# Notebook: redesigning a minibinder against an L,D-transpeptidase

The target is an L,D-transpeptidase from Bacillota.

Target sequence: MGHISIDIPSRTLVFVYAGRTYGPYPVGLGKPSTPTPAGHWKVIEKDPNPWWEVLGSRWMGLDVPWGRYGIHGTNAPWSVGRYISNGCIRMYNHDVETIYPLVVLETPVDIVGSYPVSRYARIAR

Starting binder, the first incumbent: DEASENGVLTADSLQEAAQAIGDAANEEVFEDFLKEKGVPKKARKLFKKIYRIYMATPPKNKNSPEGKKAKKKAQKLLKKLRKMIQ

Co-folded model of the target and the binder:
Amino acid sequence: MGHISIDIPSRTLVFVYAGRTYGPYPVGLGKPSTPTPAGHWKVIEKDPNPWWEVLGSRWMGLDVPWGRYGIHGTNAPWSVGRYISNGCIRMYNHDVETIYPLVVLETPVDIVGSYPVSRYARIAR
Amino acid sequence: DEASENGVLTADSLQEAAQAIGDAANEEVFEDFLKEKGVPKKARKLFKKIYRIYMATPPKNKNSPEGKKAKKKAQKLLKKLRKMIQ
Repeated sequence: MGHISIDIPSRTLVFVYAGRTYGPYPVGLGKPSTPTPAGHWKVIEKDPNPWWEVLGSRWMGLDVPWGRYGIHGTNAPWSVGRYISNGCIRMYNHDVETIYPLVVLETPVDIVGSYPVSRYARIAR
Repeated sequence: DEASENGVLTADSLQEAAQAIGDAANEEVFEDFLKEKGVPKKARKLFKKIYRIYMATPPKNKNSPEGKKAKKKAQKLLKKLRKMIQ
């Protein structure tokens, strides 16, 4: 079983599996007003071909109890690496396709760090 | 308000609303997004119906008879929305 770490300040995802590190991959994360939830989660749902096409090529749902959050591909690759989503974690399709076959249900997903407050409160910057 | 300009759904705001269906964690977040983009009230009602269909159709159910009907219903609602662009 591997381990997924998502770092909010750097907007990156790292997957460690069988002693190998995959990534860091750039990710799109939620806007500060609709943040990607920091915490210790796990993968509870997988879909290799999501029927809602804008999710891109893969879906991995998390056990966040107050909303449906997931790690997924995208048909808007320009949004990867930015705080732009409504809470989910967007990956380039190529990147999510690389890790998806190795990620199993119950894989830990740790989302760590804080949104850059001074950056978004940077009216004072 | 550019997205609600002239009370009409644009091709760009339809694309962004479809994106938000996939990554908005709950209906309240999705509704706020639609308002923020200036999506007209009539279009917001249809988008919210699609969002509810999506949320009610998890991956394990997508190929069931219920899931196939849900996909067809969502496609019909999208077709209605595309007509509202014109």

No laboratory measurements were used; the structures and the binding effects described here are all computational predictions.

## 1. Asp23→Pro, Glu36→Thr, Met55→Ile

In the incumbent, the binder's Asp23, on helix 2, paired its charge with the target's Arg90, hydrogen-bonded to Asn86 and lay against Ser85 and Cys88. Glu36, on helix 3, only grazed the target's Lys31, and Met55, on helix 4, rested on Arg68. When introduced into this binder, the three replacements were predicted to impair binding to the target severely, and the incumbent stayed. The model gave no reliable placement for the new residues, so their contacts cannot be read. Proline's lack of a charge for Arg90 probably contributed, though the replacements were not separated.

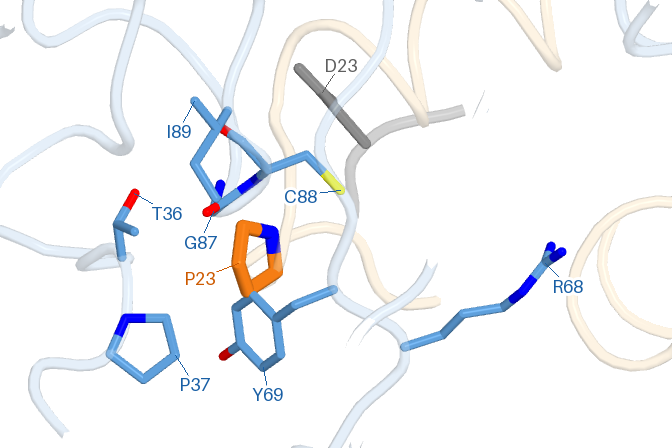
Asp23→Pro laid onto the earlier design's pose, with the old side chain in gray, the new one in orange and target residues including Arg68, Tyr69, Gly87 and Cys88 in blue. In every panel, a dashed line is a polar contact in that particular model; the description keeps to bonds found in a majority of the models.

## 2. Gln15→Gly, Met55→Thr, Lys62→Glu

Gln15, on helix 2, had no lasting contact with the target, while Met55 lay on Arg68. Lys62, in the loop after helix 4, formed a salt bridge with the target's Asp47, hydrogen-bonded to the backbone of Asn49 and touched Trp51. The grip of this variant on the target was predicted to loosen, and it was set aside. Thr55 still rested on Arg68, but Glu62 put a negative charge near Asp47. Repulsion between the two is a likely part of the loss.

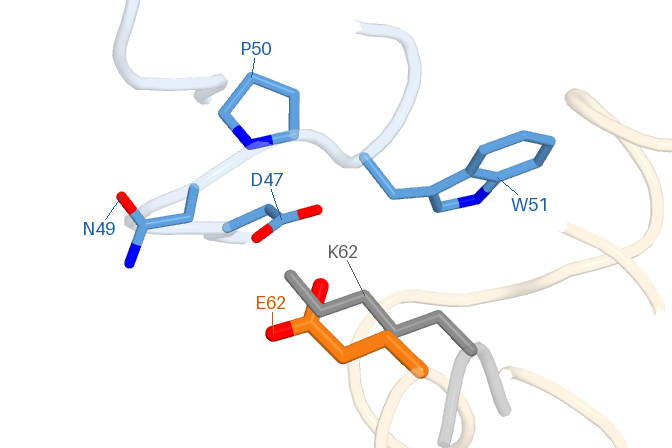
Lys62→Glu beside the target's Asp47, Asn49, Pro50 and Trp51.

## 3. Tyr54→Phe, Lys71→Glu, Leu78→Arg

Tyr54, on helix 4, lay against the target's Trp51, Trp52, Leu55 and Arg68, with a hydrogen bond to Arg68. On helix 5, Lys71 covered Trp51 and Leu78 covered Trp52. Computationally, the binder carrying these replacements bound unfavorably compared with the incumbent, which was kept. Phe54 lost the hydrogen bond and the Trp51 contact, Glu71 stayed on Trp51, and Arg78 stayed on Trp52 while gaining a salt bridge with the target's Glu53. One possible cost is a charged side chain where greasy leucine had met Trp52.

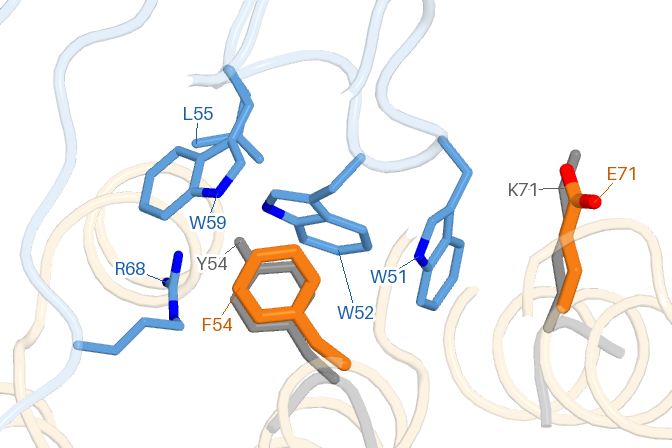
Tyr54→Phe and Lys71→Glu near the target's Trp51, Trp52, Leu55 and Arg68.

## 4. Tyr54→Phe, Ala74→Gly

Tyr54 had the contacts described above, and Ala74, on helix 5, sat against the target's Trp51. What was modeled in this case was the pair of replacements, and it appeared to impair binding to the target, so neither was carried forward. Phe54 kept Trp52, Leu55 and Arg68, with a hydrogen bond to Arg68 now coming from its backbone. Gly74 lost Trp51 and only brushed Trp52. Nearby, the binder's Gln19 exchanged its hydrogen bond to Asn75 for others to Thr74 and the backbone of Val54. Glycine's missing methyl group may explain part of the loss.

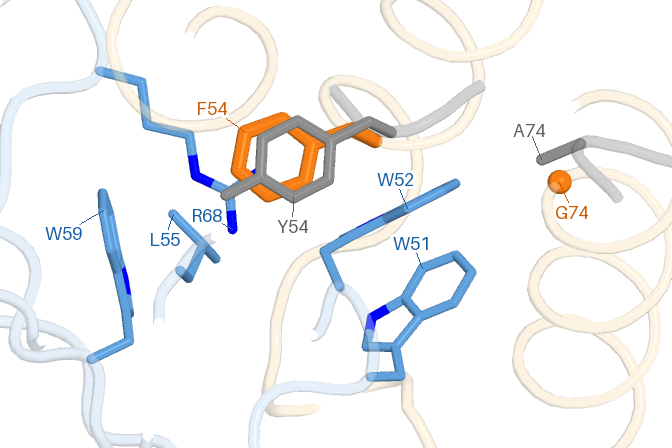
Tyr54→Phe and Ala74→Gly near the target's Trp51, Trp52, Leu55 and Arg68.

## 5. Lys62→Arg, Leu78→His

Lys62 held the target's Asp47, the backbone of Asn49 and Trp51, and Leu78 lay on Trp52. Together, these replacements may render the binder, relative to the incumbent, less potent at binding the target, by the model's estimate; the incumbent remained. Arg62 preserved the salt bridge and the Trp51 contact but not the bond to Asn49. His78 still met Trp52, and Gln19 lost its bond to Asn75. Histidine, more polar than leucine, may have been a poorer partner for the tryptophan.

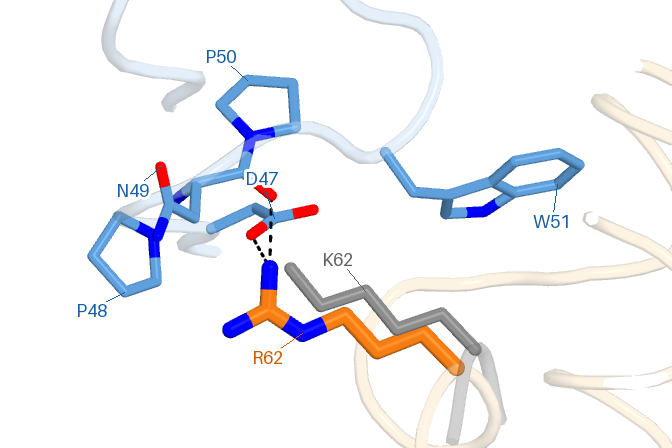
Lys62→Arg beside the target's Asp47, Asn49 and Trp51.

## 6. Ala20→Thr, Ala25→Val, Lys62→Tyr

Ala20, on helix 2, just reached the target's Asn86. Ala25, in the loop after that helix, touched Gly67 and Tyr69 and shared a backbone-to-backbone hydrogen bond with Arg68. Lys62 was bound to Asp47 and Asn49 as before. When introduced into this binder, the trio was predicted to impair binding to the target, and it was not adopted. Thr20 and Val25 gained contacts, and Tyr62 covered Asp47, Pro50 and Trp51, while the binder's Asp23 moved off Asn86 and bonded to His72. The contacts do not settle the cause; the lost positive charge beside Asp47 is one candidate.

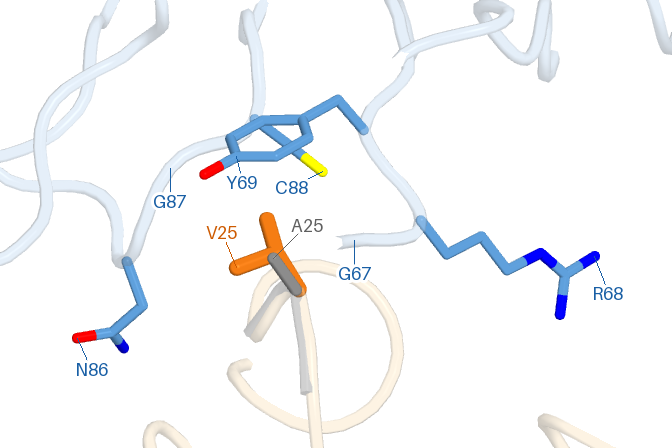
Ala25→Val near the target's Gly67, Arg68, Tyr69 and Asn86.

## 7. Ala18→Lys, Gln19→Glu

Ala18, on helix 2, offered the target's Trp52 a hydrogen bond from its backbone. Its neighbor Gln19 lay on Val54 and hydrogen-bonded to Asn75. The grip of this variant on the target was predicted neither to tighten nor to loosen appreciably, and the incumbent was retained. Lys18 kept the backbone bond, spread over Trp52 and formed a salt bridge with the target's Glu53. Glu19 stayed on Val54 but lost Asn75. The gain at one position may have offset the loss at the other.

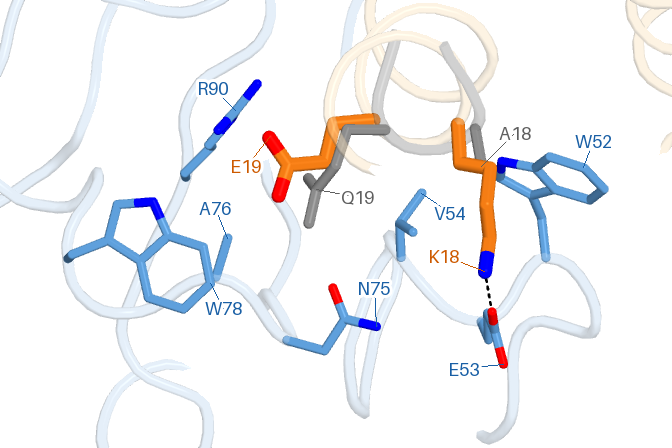
Ala18→Lys and Gln19→Glu near the target's Trp52, Glu53, Val54 and Asn75.

## 8. Ala18→Lys, Ile53→Leu

Ala18 again supplied only its backbone bond to the target's Trp52, and Ile53, on helix 4, skimmed Trp51. Computationally, the binder carrying both replacements bound favorably compared with the incumbent. It became the new incumbent, with Lys18 and Leu53 carried forward. Lys18 again lay on Trp52 and paired with Glu53, whereas Leu53 met Trp51 as lightly as isoleucine had. Lysine's positive charge beside Glu53 is a plausible source of the gain, though the two replacements were not separated.

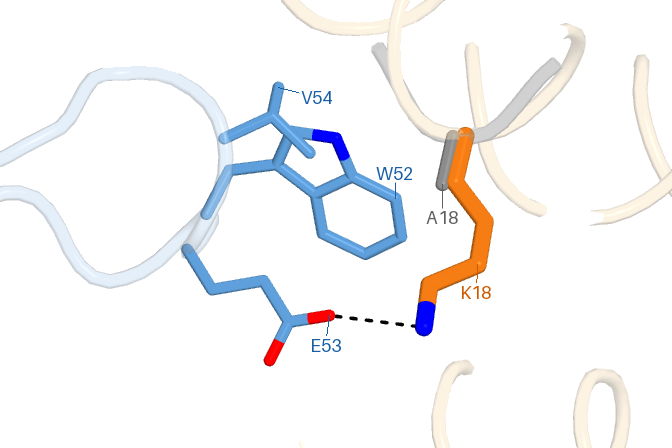
Ala18→Lys beside the target's Trp52, Glu53 and Val54.

## 9. Asn26→Met, Lys71→Arg

Asn26, in the loop after helix 2, made slight contact with the target's Trp66, and Lys71 lay on Trp51. What was modeled in this case was both replacements together, and they appeared to impair binding to the target heavily; the incumbent stood. Neither new side chain could be placed with any certainty, so the contacts offer no explanation.

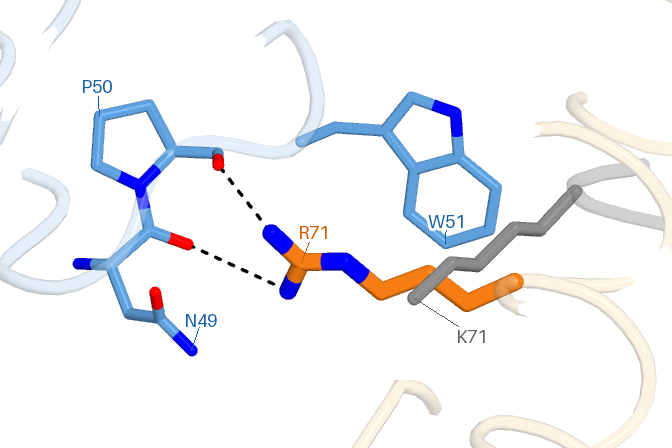
Lys71→Arg near the target's Asn49, Pro50 and Trp51.

## 10. Asp23→Gly, Met55→Phe, Ala74→Val

Asp23 still held the target's Arg90 and Asn86, Met55 rested on Arg68, and Ala74 sat against Trp51. Combined, these replacements may render the binder, relative to the incumbent, far less potent at binding the target, according to the prediction, and none was kept. Phe55 stayed on Arg68 and Val74 reached both Trp51 and Trp52, but Gly23 only grazed Asn86, Gly87 and Cys88. Without a side chain, glycine could not replace aspartate's charge opposite Arg90, which probably mattered.

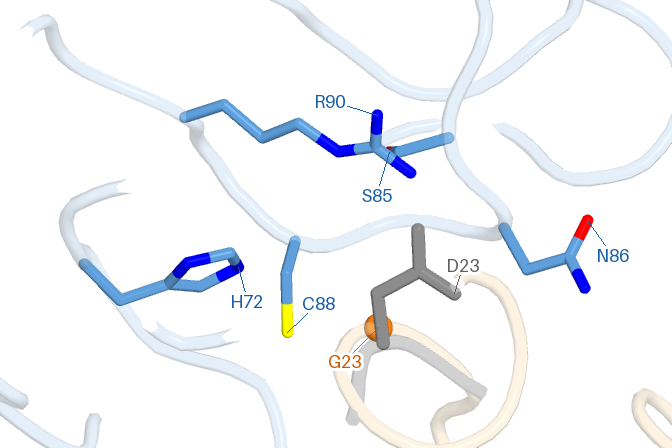
Asp23→Gly near the target's His72, Ser85, Asn86 and Arg90.

## 11. Ala25→Pro, Tyr54→Val

Ala25 touched the target's Gly67 and Tyr69 and shared the backbone bond with Arg68. Tyr54 covered Trp51, Trp52, Leu55 and Arg68. When introduced into this binder, the pair was predicted to improve binding to the target, and the variant became the incumbent, adding Pro25 and Val54. Pro25 kept all of alanine's contacts. Val54 kept the two tryptophans but gave up Leu55 and Arg68. Elsewhere, Leu53 settled on Trp51 and Asn26 bonded to the backbone of Trp66, while Lys62 lost Asp47. Valine's greasy side chain evidently still suited the tryptophans in the model, but the source of the gain is unclear.

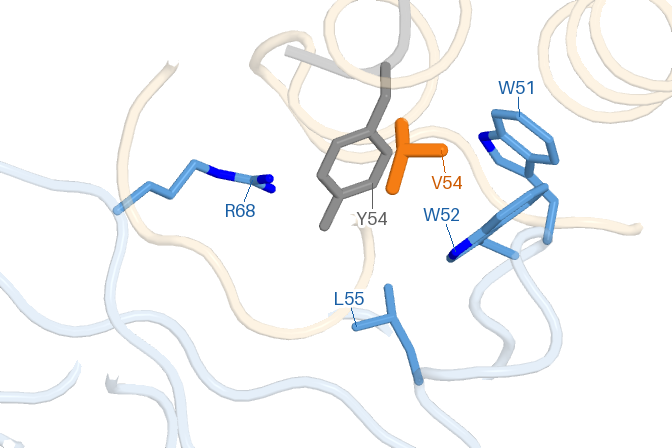
Tyr54→Val near the target's Trp51, Trp52, Leu55 and Arg68.

## 12. Lys18→Glu, Ala24→Met

Lys18 now lay on the target's Trp52 and gave it a backbone hydrogen bond, while Ala24, in the loop after helix 2, brushed Asn86. The grip of this variant on the target was predicted to loosen greatly, and the incumbent held its place. Met24 made fuller contact with Asn86, but Glu18 lost the backbone bond and most of its hold on Trp52. Asp23 also lost backbone bonds to Gly87 and Cys88. A negative charge near the target's Glu53 is a likely part of the problem.

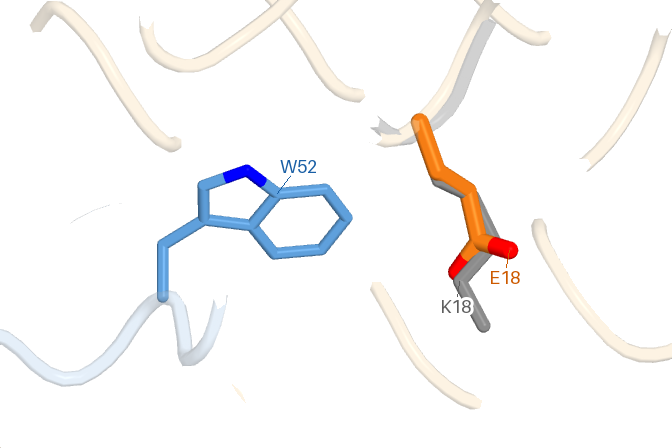
Lys18→Glu beside the target's Trp52.

## 13. Gln19→Met, Pro59→Asn

Gln19 lay on the target's Val54 and hydrogen-bonded to Asn75. Pro59, in the loop after helix 4, touched Glu45 and Asp47. Computationally, the binder carrying these replacements bound unfavorably compared with the incumbent, which was kept. Met19 covered Val54 and Ala76, while Asn59 made no lasting contact. Methionine's inability to replace glutamine's hydrogen bond to Asn75 may have contributed.

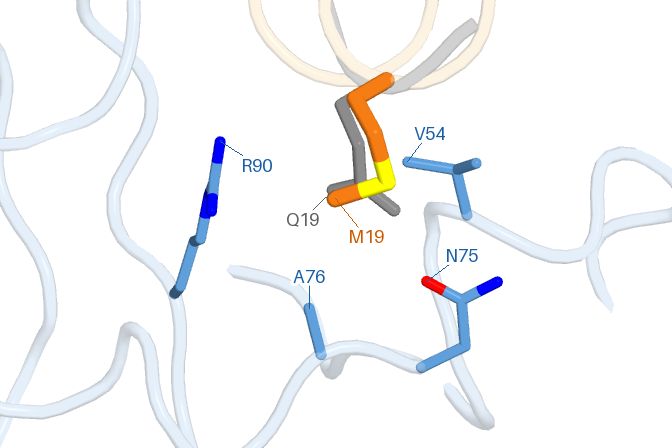
Gln19→Met near the target's Val54, Asn75, Ala76 and Arg90.

## 14. Leu53→Gln, Val54→Leu

Leu53 lay on the target's Trp51, and Val54 on both Trp51 and Trp52. What was modeled in this case was the double replacement, and it appeared to impair binding to the target, so the incumbent was unchanged. Leu54 met the same two tryptophans, but Gln53 only skimmed Trp51, and Asp23 lost its backbone bonds to Gly87 and Cys88. Polar glutamine was probably the poorer match for Trp51.

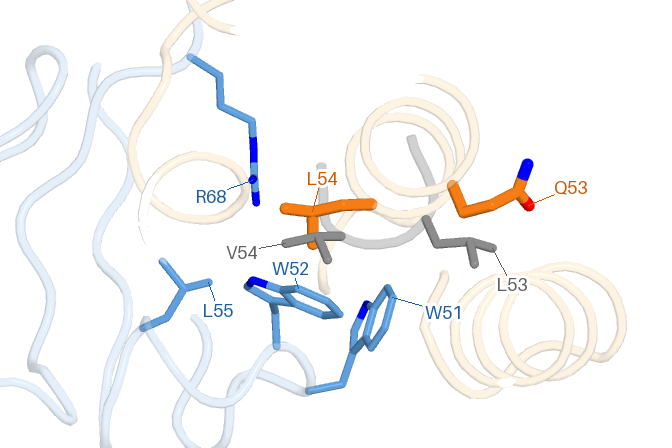
Leu53→Gln and Val54→Leu near the target's Trp51, Trp52, Leu55 and Arg68.

## 15. Val29→Thr, Val54→Glu

Val29, on helix 3, lightly met the target's Thr34 and Asn86, and Val54 covered Trp51 and Trp52. Together, these replacements may render the binder, relative to the incumbent, much less potent at binding the target, in the model's estimate, and they were discarded. Thr29 made firmer contact, and Glu54 gained a hydrogen bond to Trp51 and a salt bridge with Arg68. Asp23, however, lost Ser85 and its hold on Asn86. A charged side chain may suit the tryptophan pair poorly, even with Arg68 in reach.

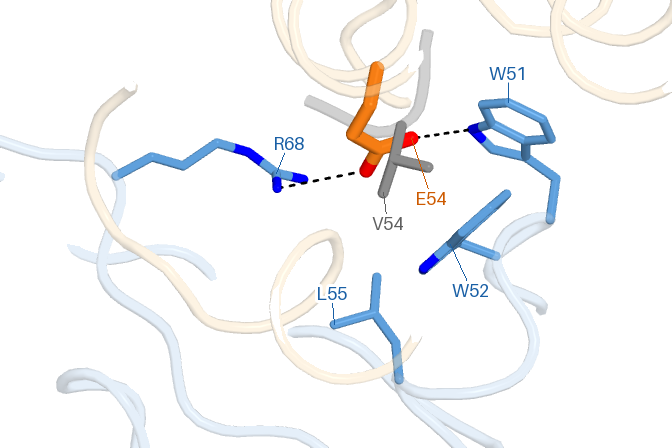
Val54→Glu near the target's Trp51, Trp52, Leu55 and Arg68.

## 16. Ile21→Met, Asn63→Thr

Ile21, on helix 2, lay on the target's Trp52, and Asn63, in the loop after helix 4, made marginal contact with Asn49. When introduced into this binder, the two replacements were predicted to impair binding to the target by a large margin, and the incumbent continued. Met21 remained on Trp52, and Thr63 had no steady partner. Asp23 lost its bonds to the backbones of Asn86 and Gly87. The contacts at the replaced positions do not account for so large a drop.

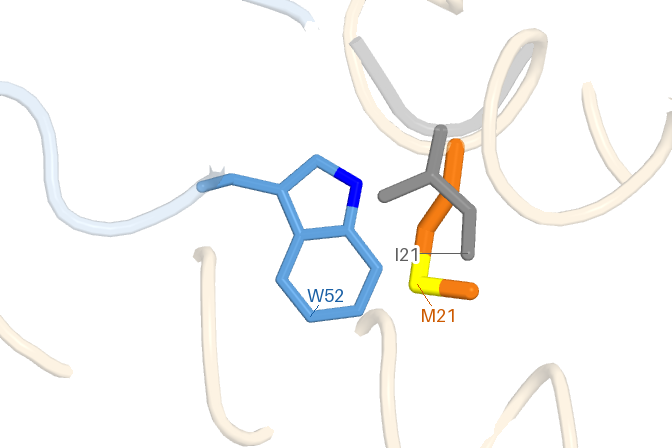
Ile21→Met beside the target's Trp52.

## 17. Ala24→Ser, Asn61→Ser

Ala24 brushed the target's Asn86, and Asn61, in the loop after helix 4, lightly met Asp47, Pro48 and Asn49. The grip of this variant on the target was predicted to stay about the same, and the incumbent was retained. Ser24 formed a hydrogen bond to Asn86, while Asp23 lost its own bond to that side chain. Ser61's contacts remained slight. One polar contact may simply have replaced another.

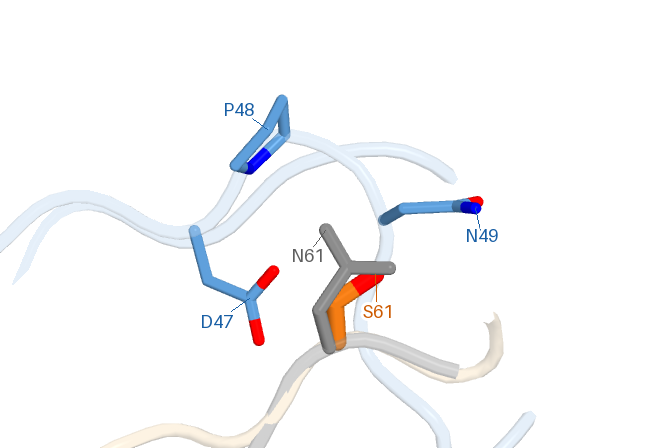
Asn61→Ser near the target's Asp47, Pro48 and Asn49.

## 18. Glu31→Asp, Pro58→Ser, Pro59→Gly

Glu31, on helix 3, and Pro58, in the loop after helix 4, had no steady contact with the target, while Pro59 touched Glu45 and Asp47. Computationally, the binder carrying all three replacements bound favorably compared with the incumbent and took its place. Asp31 still met nothing, and Gly59 made only faint contact. Ser58 hydrogen-bonded to the target's Glu45 and Arg68, and the binder's Thr57 gained a hydrogen bond to Trp51. Serine's polar group probably helped, though its share was not isolated.

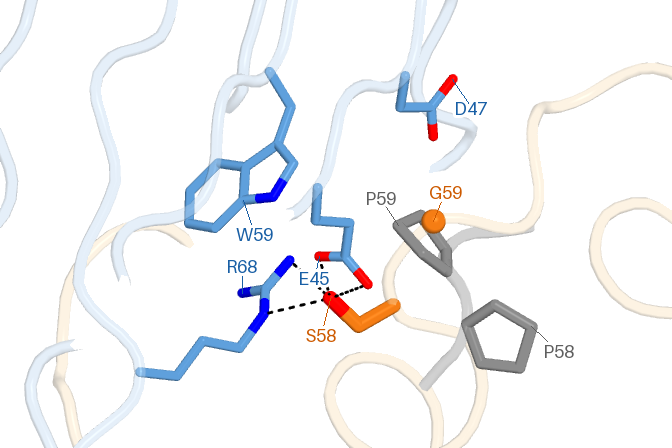
Pro58→Ser and Pro59→Gly near the target's Glu45, Asp47, Trp59 and Arg68.

## The final design

The last variant was the best overall, predicted to bind far better than the starting design. It carries Ala18→Lys, Ala25→Pro, Glu31→Asp, Ile53→Leu, Tyr54→Val, Pro58→Ser and Pro59→Gly.

Final binder: DEASENGVLTADSLQEAKQAIGDAPNEEVFDDFLKEKGVPKKARKLFKKIYRLVMATSGKNKNSPEGKKAKKKAQKLLKKLRKMIQ

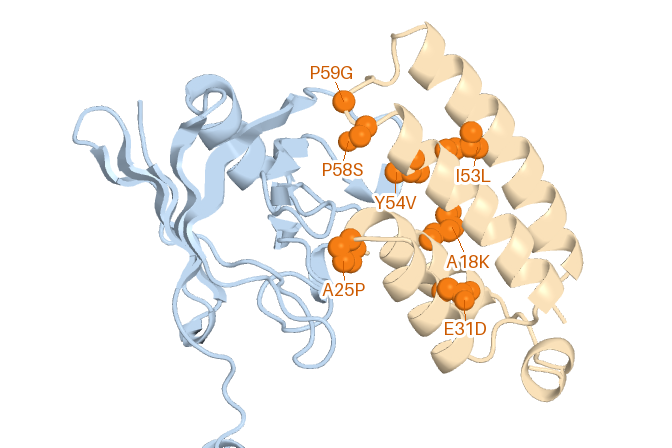
The whole final complex, with the target in pale blue, the binder in pale orange and the side chains that differ from the start as orange spheres.

## What this target wants from a binder

The predictions favor a greasy surface over the target's Trp51 and Trp52, flanked by well-placed polar groups. Ile21, Ile50, Leu53, Val54, Ala74 and Leu78 supply most of that surface. Polar or charged replacements at 53, 54 and 78 all appeared in weaker variants, as did both glycine and valine at 74, always alongside other changes.

Position 18 favors a positive charge: lysine can reach both Trp52 and Glu53, while glutamate there accompanied a large predicted loss. Position 23 favors aspartate, which faces Arg90 and bonds around Asn86; both variants without it fell far behind. Gln19 is worth keeping for its bond to Asn75, although the evidence is milder.

In the loops, proline at 25 and serine at 58 came with predicted gains, but neither was tested alone. Lys62 is best left in place: glutamate, arginine and tyrosine all appeared in weaker variants. Its salt bridge with Asp47 seems dispensable, however, since the model lost it in a variant that improved. Above all, the predictions advise against negative charge near Glu53 or Asp47, and against giving up the aspartate that faces Arg90.